The target was a bacterial polyhydroxyalkanoic acid system protein.

Target sequence: MATINKTFQTTASAMEMRHYIDTKILPQPALKPLLEKVTWSENTLYINSKLGDGHIILRDNEVEILIELTLFGSMAKKTLESAIDKEFKQLKS

Starting nanobody sequence (both chains are numbered sequentially): QVQLVESGGGLVQAGDSLRLSCAASGRTSSILYMGWFRQAPGKERERVASIDLRGGFTDYADSVKGRFTISRDNAKRTLYLQMNTLKPEDTAVYYCAALDSSGGVYWGQGTQVTVSS

Predicted structure:
């Protein structure tokens, strides 16, 4: 199985990051049909999708992303990593 | 509403090359990712190679990197796997797979590749 494990440093607070994820990332039309369940617990977002399951842990000045891709979802690994890099690099300013 | 048909498998000797084809038909315009998977007897199915049809990213399992090449003919809706320097460990049923924009998952029926030592 393929795994995506990324950690980003950011000047944003956990609350700013949560708002960004809720308003800019999760509503994207490309993600809606793939997401099966999205649940916040404190500063951790749990994600269940057709491509895999994972979580995003928000701490002050740090975002940790762990995704366990399904066998089928592994076809998208490099594209997902690139998209994650682009989204979370923007947050350090 | 996507059908995938693999071809090109066979019995070859170690060191030989083989090219697999996967013809896609139906609503192929919505396909985002395609790939080759394989399953050897008594083992779990594993990803061999994949391609992102929009971005062009390719990815390979470590065991085949440098020996196998995935490619697609955009006009013919056909996915290829060029397998060079085949080893007995490459013996498996090879499956073509596709993922569409709505999360639909499609598999071909598979083609047998047997590599004798």
């Amino acid at each position: 199985m393929a795994t995506i494990n990324k950690t980003f440093q950011t000047t944003a607070s956990a609350m700013e990051m949560r708002h960004y994820i809720d308003t800019k990332i999760l509503p994207q039309p490309a993600l809606k049909p793939l997401l099966e369940k999205v649940t916040w617990s404190e500063n951790t977002l749990y994600i269940n999708s057709k491509l895999g399951d994972g979580h995003i842990i928000l701490r002050d000045n740090e975002v940790e992303i762990l995704i366990e891709l399904t066998l089928f979802g592994s076809m998208a690994k490099k594209t997902l990593e690139s998209a994650i890099d682009k989204e979370f690099k923007q947050l350090k300013s | 509403q996507v059908q995938l048909v693999e071809s090109g498998g066979g019995l070859v000797q170690a060191g030989d090359s083989l090219r697999l084809s996967c013809a896609a038909s139906g609503r192929t315009s919505s396909i985002l990712y395609m790939g080759w998977f394989r399953q050897a007897p008594g083992k779990e199915r594993e990803r061999v190679a994949s391609i992102d049809l929009r971005g062009g990213f390719t990815d390979y399992a470590d065991s085949v990197k440098g020996r196998f090449t995935i490619s697609r003919d955009n006009a013919k809706r056909t996915l290829y796997l060029q397998m060079n320097t085949l080893k007995p460990e490459d013996t498996a049923v090879y499956y073509c797979a596709a993922l569409d924009s709505s999360g639909g998952v499609y598999w071909g029926q598979g083609t047998q590749v047997t590599v004798s030592s």

All structures and changes in binding described here were predicted computationally, and none was confirmed by measurement.

## Mutant 1: D52N and S102G

Binder Asp52, in CDR2, packed against and hydrogen-bonded to target Thr79, while Ser102, in CDR3, only grazed target Pro33, Leu34 and Lys50. With the starting design as the baseline, the predicted outcome of D52N with S102G was a large loss. No reliable pose emerged. A weakened bond to Thr79, a more flexible CDR3, or both could have been responsible.

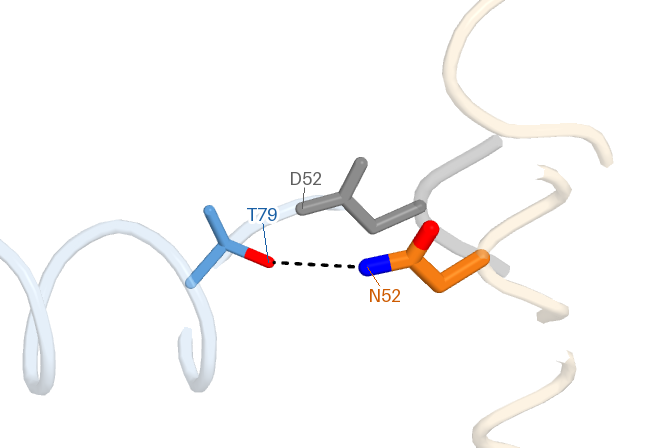
The D52N site beside target Thr79, with the old side chain in gray, the new one in orange and target residues in blue. Here and below, any dashes link polar atoms that lie close in one sampled model; some don't hold up in repeat predictions, and the text doesn't count them.

## Mutant 2: D52N

D52N alone replaced the carboxylate facing target Thr79 with a neutral amide of similar size. The mutant was predicted to associate less readily than the baseline, and its pose was uncertain. A charged acceptor probably suited the threonine hydroxyl better. The loss was smaller than in mutant 1, suggesting that S102G had contributed there.

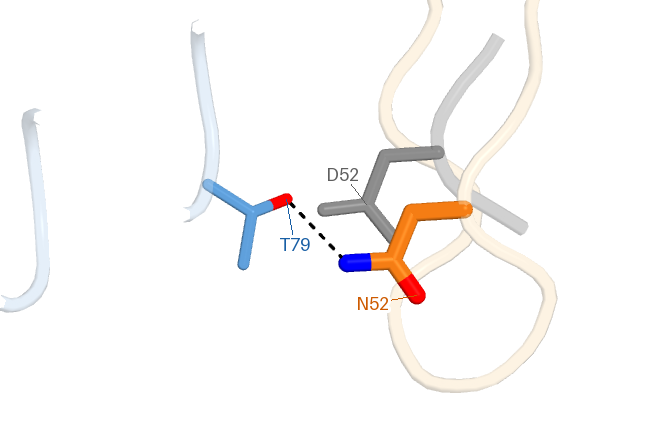
The single mutation D52N next to target Thr79.

## Mutant 3: A98F and S102Y

A98F and S102Y introduced aromatic rings into CDR3, where Ala98 had brushed target Phe72 and Met75, and Ser102 had brushed Pro33, Leu34 and Lys50. The modelled complex was less tightly bound than the baseline. It could not be positioned with confidence, and either ring may have crowded the loop.

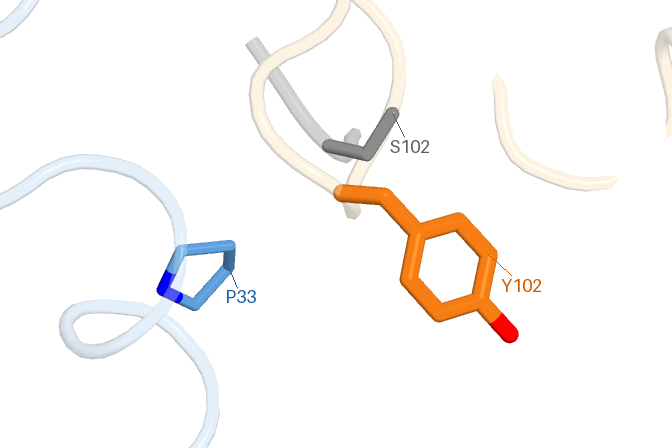
S102Y shown with target Pro33.

## Mutant 4: Y33I and G104N

Y33I altered a CDR1 residue that packed on target Met75, Ala76 and Thr79, and G104N a CDR3 residue with no consistent target contact. The predicted binding outlook was positive, and this mutant became the baseline.

Ile33 kept the same partners, and Asn104 made no lasting contact. Binder Arg47 gained packing on Met75, and binder Ser50 a hydrogen bond to its backbone, while Arg47 lost its bond to target Ser74 and binder Phe57 its packing on Lys78. The smaller isoleucine may have let the target helix settle closer, although an effect of Asn104 on loop shape could not be excluded.

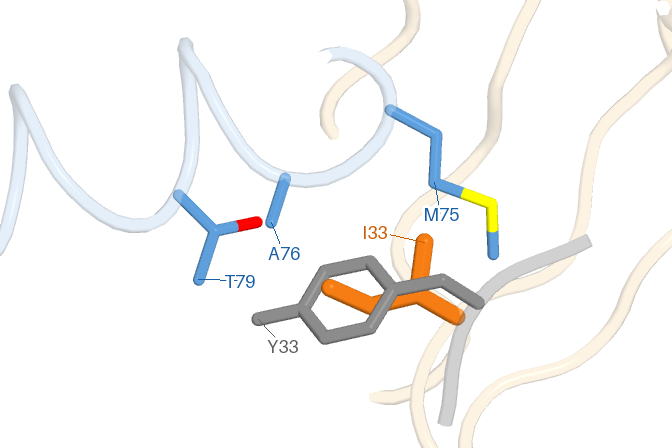
Y33I against target Met75, Ala76 and Thr79.

## Mutant 5: A98V and G103Q

A98V and G103Q enlarged two CDR3 residues that scarcely reached the target, Ala98 near Phe72 and Met75, and Gly103 near Leu34 and Lys50. Relative to the baseline, the computed outcome was a loss, with no dependable pose. As in mutant 3, position 98 had grown, hinting at limited room there, but the polar glutamine could also have been at fault.

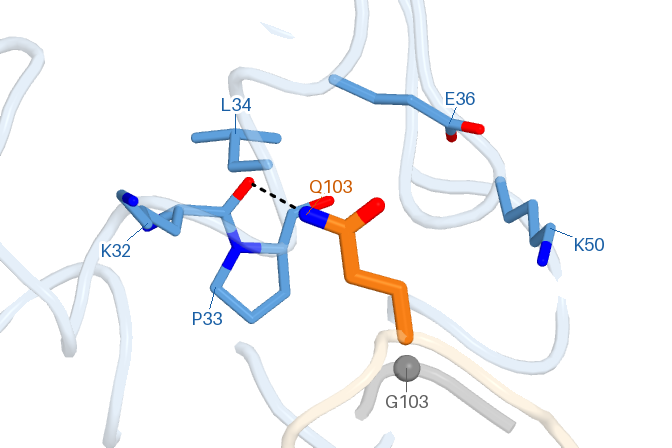
G103Q among target Lys32, Pro33, Leu34, Glu36 and Lys50.

## Mutant 6: M34F and S50M

M34F changed a CDR1 residue in marginal contact with target Met75. S50M replaced the CDR2 serine that packed on Met75 and hydrogen-bonded to its backbone. The mutant was expected to associate far less readily than the baseline, and no clear binding mode was found. Methionine may have been too long for a site so close to the helix, and Phe34 may have disturbed the nanobody's core.

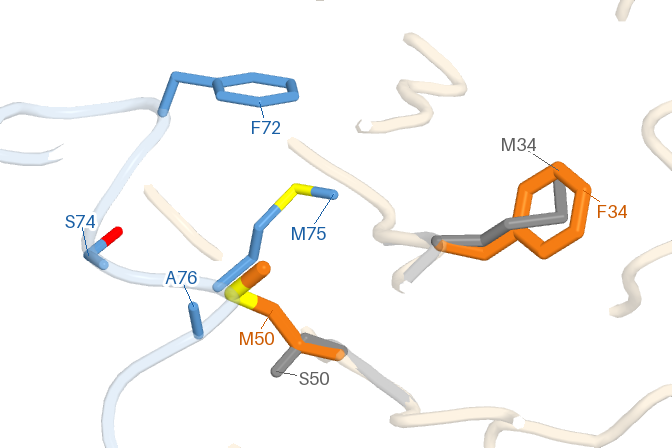
S50M and M34F, laid onto the baseline pose, with target Phe72, Ser74, Met75 and Ala76.

## Mutant 7: D52L and F57I

D52L and F57I both lay in CDR2, where Asp52 bonded to target Thr79 and Phe57 now rested on target Ser82. The complex was predicted to be much less tightly bound than the baseline, and its geometry was unresolved. Leucine could not supply the hydrogen bond to Thr79, a plausible cause, though this pair did not separate it from F57I.

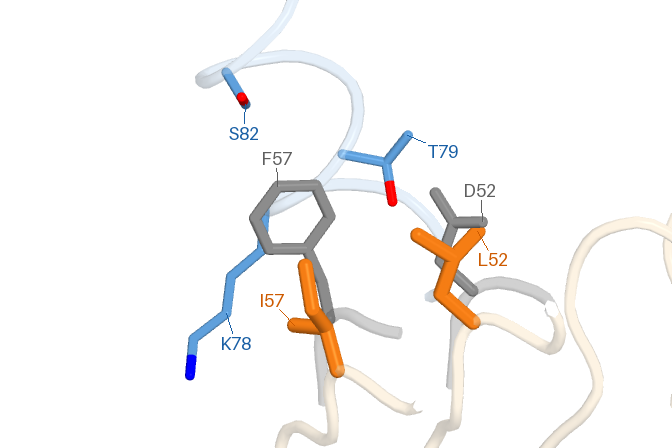
F57I and D52L facing target Lys78, Thr79 and Ser82.

## Mutant 8: D52N and S101E

D52N, again at the contact with target Thr79, was combined with S101E, at a CDR3 serine that skimmed target Pro33. The computed binding outlook was negative. Asn52 retained the hydrogen bond but no longer packed on Thr79, and Glu101 stayed peripheral. In agreement with mutant 2, an amide appeared to be an imperfect substitute for the carboxylate even when the bond formed.

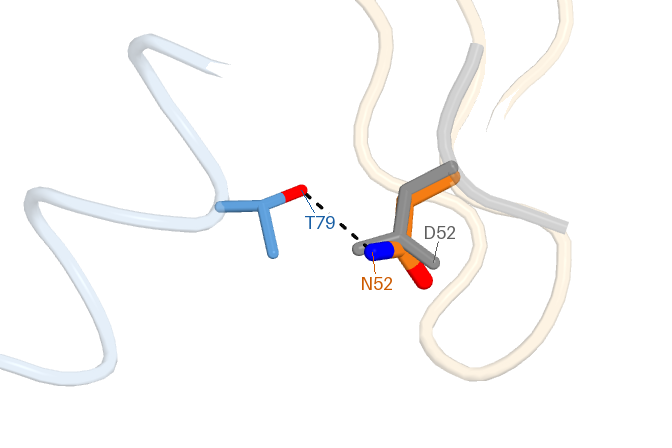
D52N and target Thr79 in the mutant that also carried S101E.

## Mutant 9: G103Y

G103Y placed a large aromatic side chain in CDR3, where glycine had made only slight contact with target Leu34 and Lys50. The predicted outcome was a gain over the baseline, and the mutation was carried forward.

Tyr103 packed on target Pro33, Leu34, Lys50 and Leu51 and hydrogen-bonded to the backbone of Ala30. Tyrosine offers both a ring to cover nonpolar surface and a hydroxyl to pair with an exposed backbone group. These additions apparently outweighed the packing that binder Ala97 and Leu99 lost on target Phe72.

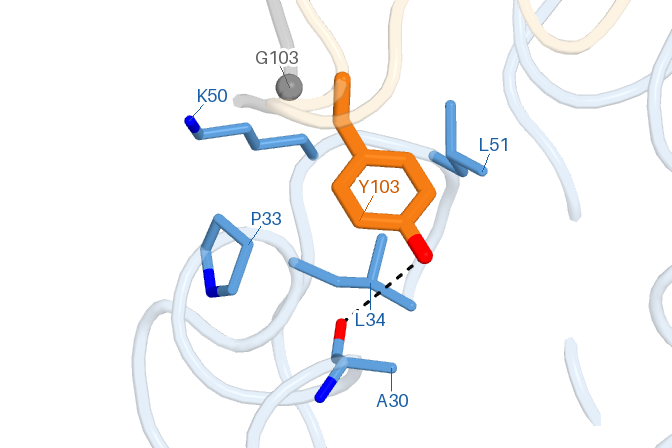
G103Y with target Ala30, Pro33, Leu34, Lys50 and Leu51.

## Mutant 10: G35A and L99F

G35A added a methyl group in CDR1, at the edge of target Met75, and L99F enlarged a CDR3 residue packed on target Leu51. The mutant was predicted to associate much less readily than the baseline.

Both new residues packed on Met75, Phe99 kept Leu51, and binder Arg47 bonded to the backbone of target Ser74. However, binder Arg45 lost its packing on target Leu71, and binder Ser102 lost a backbone hydrogen bond that the baseline made to target Lys50. Extra bulk around Met75 may have displaced the target from these outer contacts.

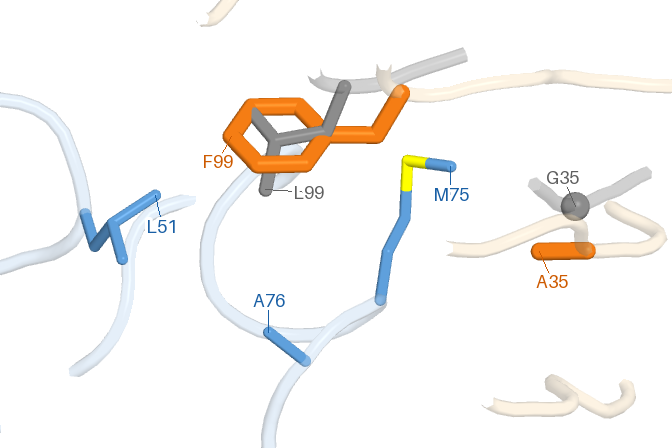
L99F and G35A near target Leu51, Met75 and Ala76.

## Mutant 11: I33F and S50Y

I33F and S50Y put rings at two positions facing the same target helix. Ile33 had packed on Met75, Ala76 and Thr79, and Ser50 had packed on and bonded to Met75. The modelled complex was far less tightly bound than the baseline and lacked a credible pose. Since the starting design had accommodated a ring at position 33, crowding at position 50 seemed the likelier explanation.

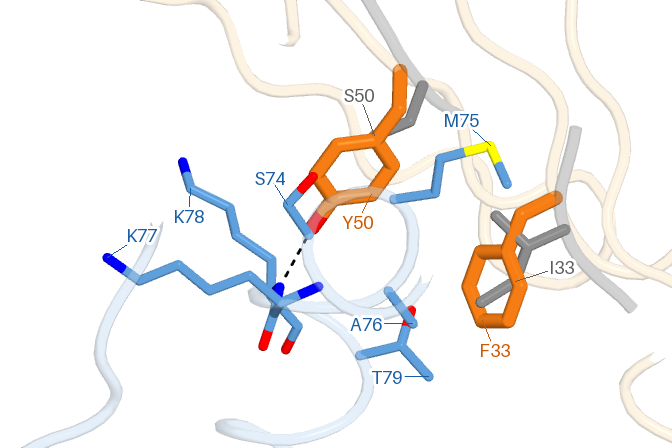
I33F and S50Y alongside target residues Ser74 to Thr79.

## Mutant 12: I33V and Y103E

I33V shortened the side chain against target Met75, Ala76 and Thr79. Y103E replaced the tyrosine that bonded to target Ala30 and covered Pro33, Leu34, Lys50 and Leu51. The predicted binding outlook was strongly negative, and no trustworthy pose was obtained. Glutamate removed the ring and brought a charge to a largely nonpolar patch, which was probably the more disruptive change.

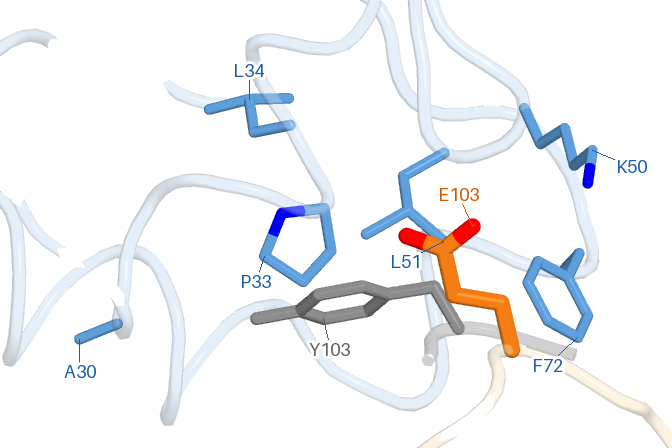
Y103E with target Ala30, Pro33, Leu34, Lys50, Leu51 and Phe72.

## Mutant 13: G35D and A97P

G35D and A97P altered two small binder residues near target Met75, which Gly35 just reached and Ala97 packed against. Compared with the baseline, the computed outcome was a large loss, without a well-defined complex. Aspartate may have buried a charge beside the methionine, and proline may have distorted the strand leading into CDR3.

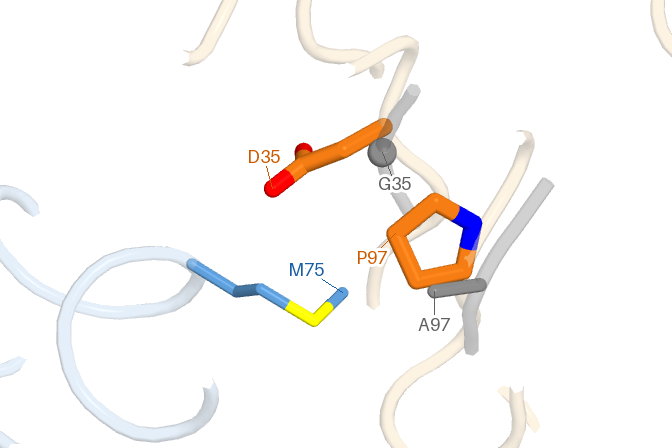
G35D and A97P around target Met75.

## Mutant 14: S50A

S50A removed the CDR2 hydroxyl that bonded to the backbone of target Met75. The mutant was expected to associate about as readily as the baseline and was not retained. Ala50 still packed on Met75, and binder Arg47 gained a bond to the backbone of target Ser74, perhaps in compensation. Taken with mutants 6 and 11, this suggested that small size mattered more at position 50 than the hydroxyl did.

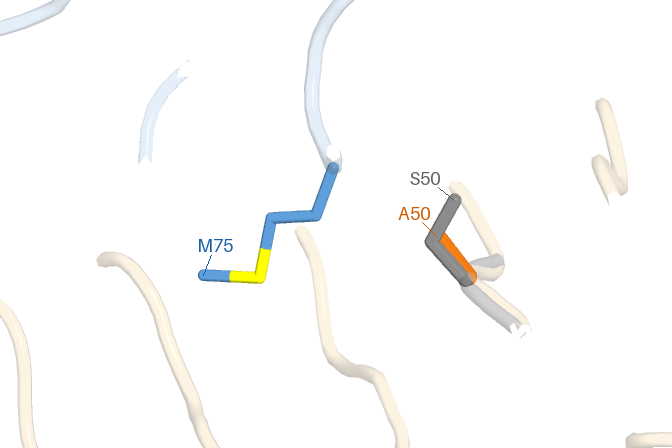
S50A beside target Met75.

## Mutant 15: I33V

I33V alone trimmed one carbon from the CDR1 side chain packed on target Met75, Ala76 and Thr79. The complex was predicted to be about as tightly bound as the baseline, which kept Ile33. Valine held Met75 and Ala76 but lost Thr79, evidently at little cost. This pointed to Y103E as the main source of the loss in mutant 12.

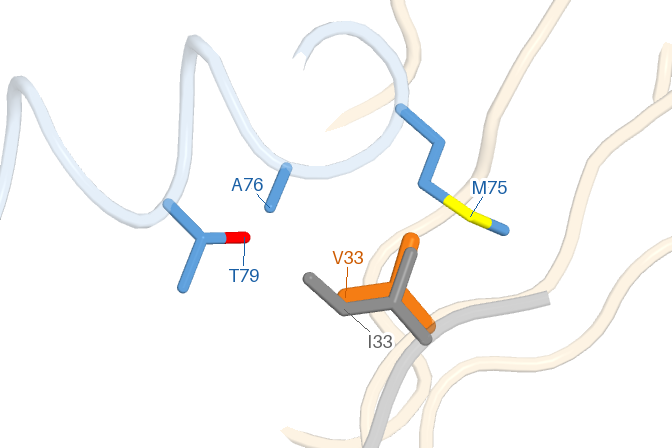
I33V facing target Met75, Ala76 and Thr79.

## Mutant 16: F57I and V105P

F57I changed the CDR2 residue that, in this baseline, packed on target Lys78 and Ser82. V105P changed a CDR3 residue lying against target Phe72. The computed binding outlook was positive, and both mutations entered the baseline.

Ile57 kept only Lys78, Pro105 remained on Phe72, and binder Leu99 regained its packing on Phe72. Proline may have stiffened CDR3 in a favorable shape, though neither mutation was tested alone. The tolerance of Ile57 here also implicated D52L in mutant 7.

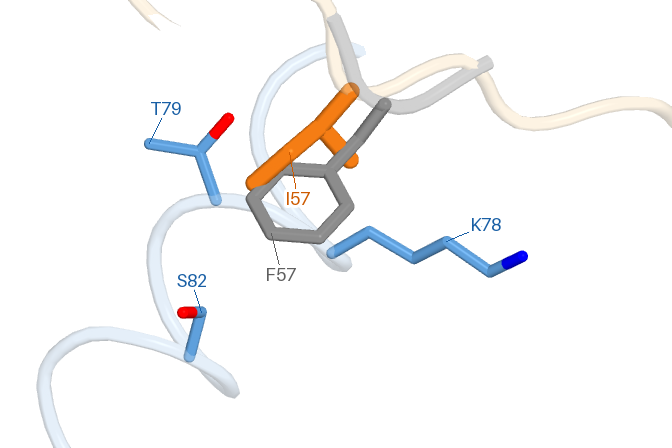
F57I with target Lys78, Thr79 and Ser82.

## Mutant 17: A97L

A97L enlarged the residue at the base of CDR3 that packed on target Phe72 and Met75. Against the baseline, the predicted outcome was a large loss. Leu97 kept both partners, but binder Leu99 shifted from target Leu51 and Phe72 to Met75, and binder Tyr103 lost its bond to target Ala30. The leucine probably acted as a wedge, pushing the rest of the loop out of place.

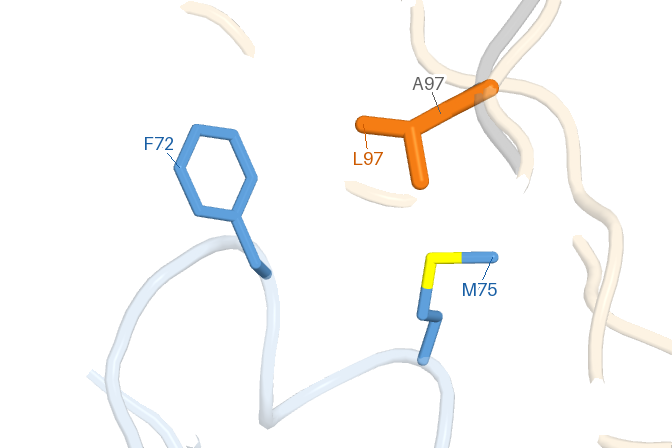
A97L against target Phe72 and Met75.

## Mutant 18: D59G and S102D

D59G removed a CDR2 side chain that packed on target Lys78, and S102D added a charge to the CDR3 residue whose backbone bonded to target Lys50. The mutant was predicted to associate less readily than the baseline. Asp102 preserved the backbone bond, whereas Gly59 hardly reached Lys78. Losing an acidic neighbor of that lysine was the simplest explanation, although Asp102 may have contributed.

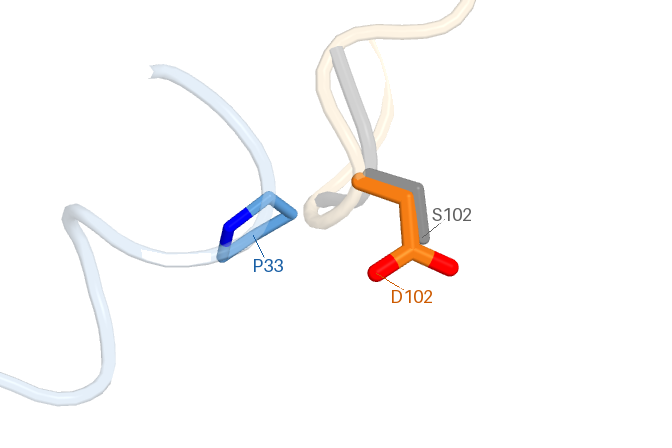
S102D shown with target Pro33.

## The resulting design and the target's preferences

The best design was mutant 16, which carried Y33I, F57I, G103Y, G104N and V105P. It was predicted to bind far better than the starting nanobody, with a confidently modelled interface.

Final sequence: QVQLVESGGGLVQAGDSLRLSCAASGRTSSILIMGWFRQAPGKERERVASIDLRGGITDYADSVKGRFTISRDNAKRTLYLQMNTLKPEDTAVYYCAALDSSYNPYWGQGTQVTVSS

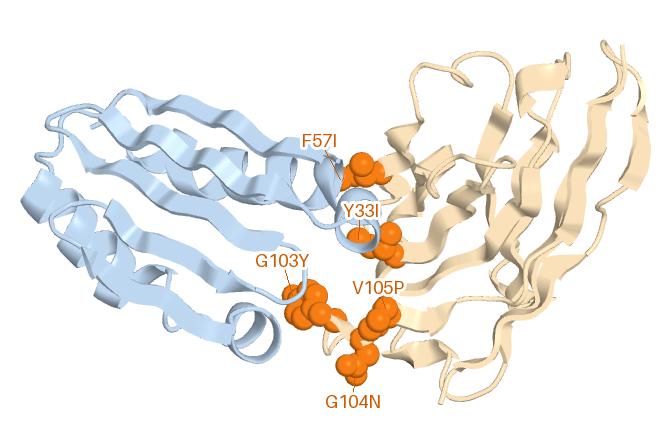
The final complex, with the target in pale blue, the binder in pale orange and the side chains that differ from the start as orange spheres.

The predictions favored a close nonpolar fit around target Leu71, Phe72 and Met75. Binder Phe37, Arg45 and Arg47 lined this region from the framework, while Ala97, Leu99, Pro105 and Trp107 surrounded Phe72. Near Met75, the preferred binder side chains were isoleucine or valine at 33, serine or alanine at 50, and alanine at 97, with glycine kept at 35.

On one flank, the models favored Asp52 bonded to target Thr79, with Ile57 and Asp59 against Lys78. On the other, they favored Tyr103, whose ring covered the patch around target Pro33, Leu34 and Leu51 and which also bonded to the backbone of Ala30.

The predictions argued against replacing Asp52, placing an acid at 103, or enlarging position 97. Mutants with added bulk at 34, 35, 50, 98 or 99 also fared poorly, although each carried a second mutation. Added size was rewarded at the underfilled site beside position 103, and was best avoided around Met75, where the fit already appeared tight.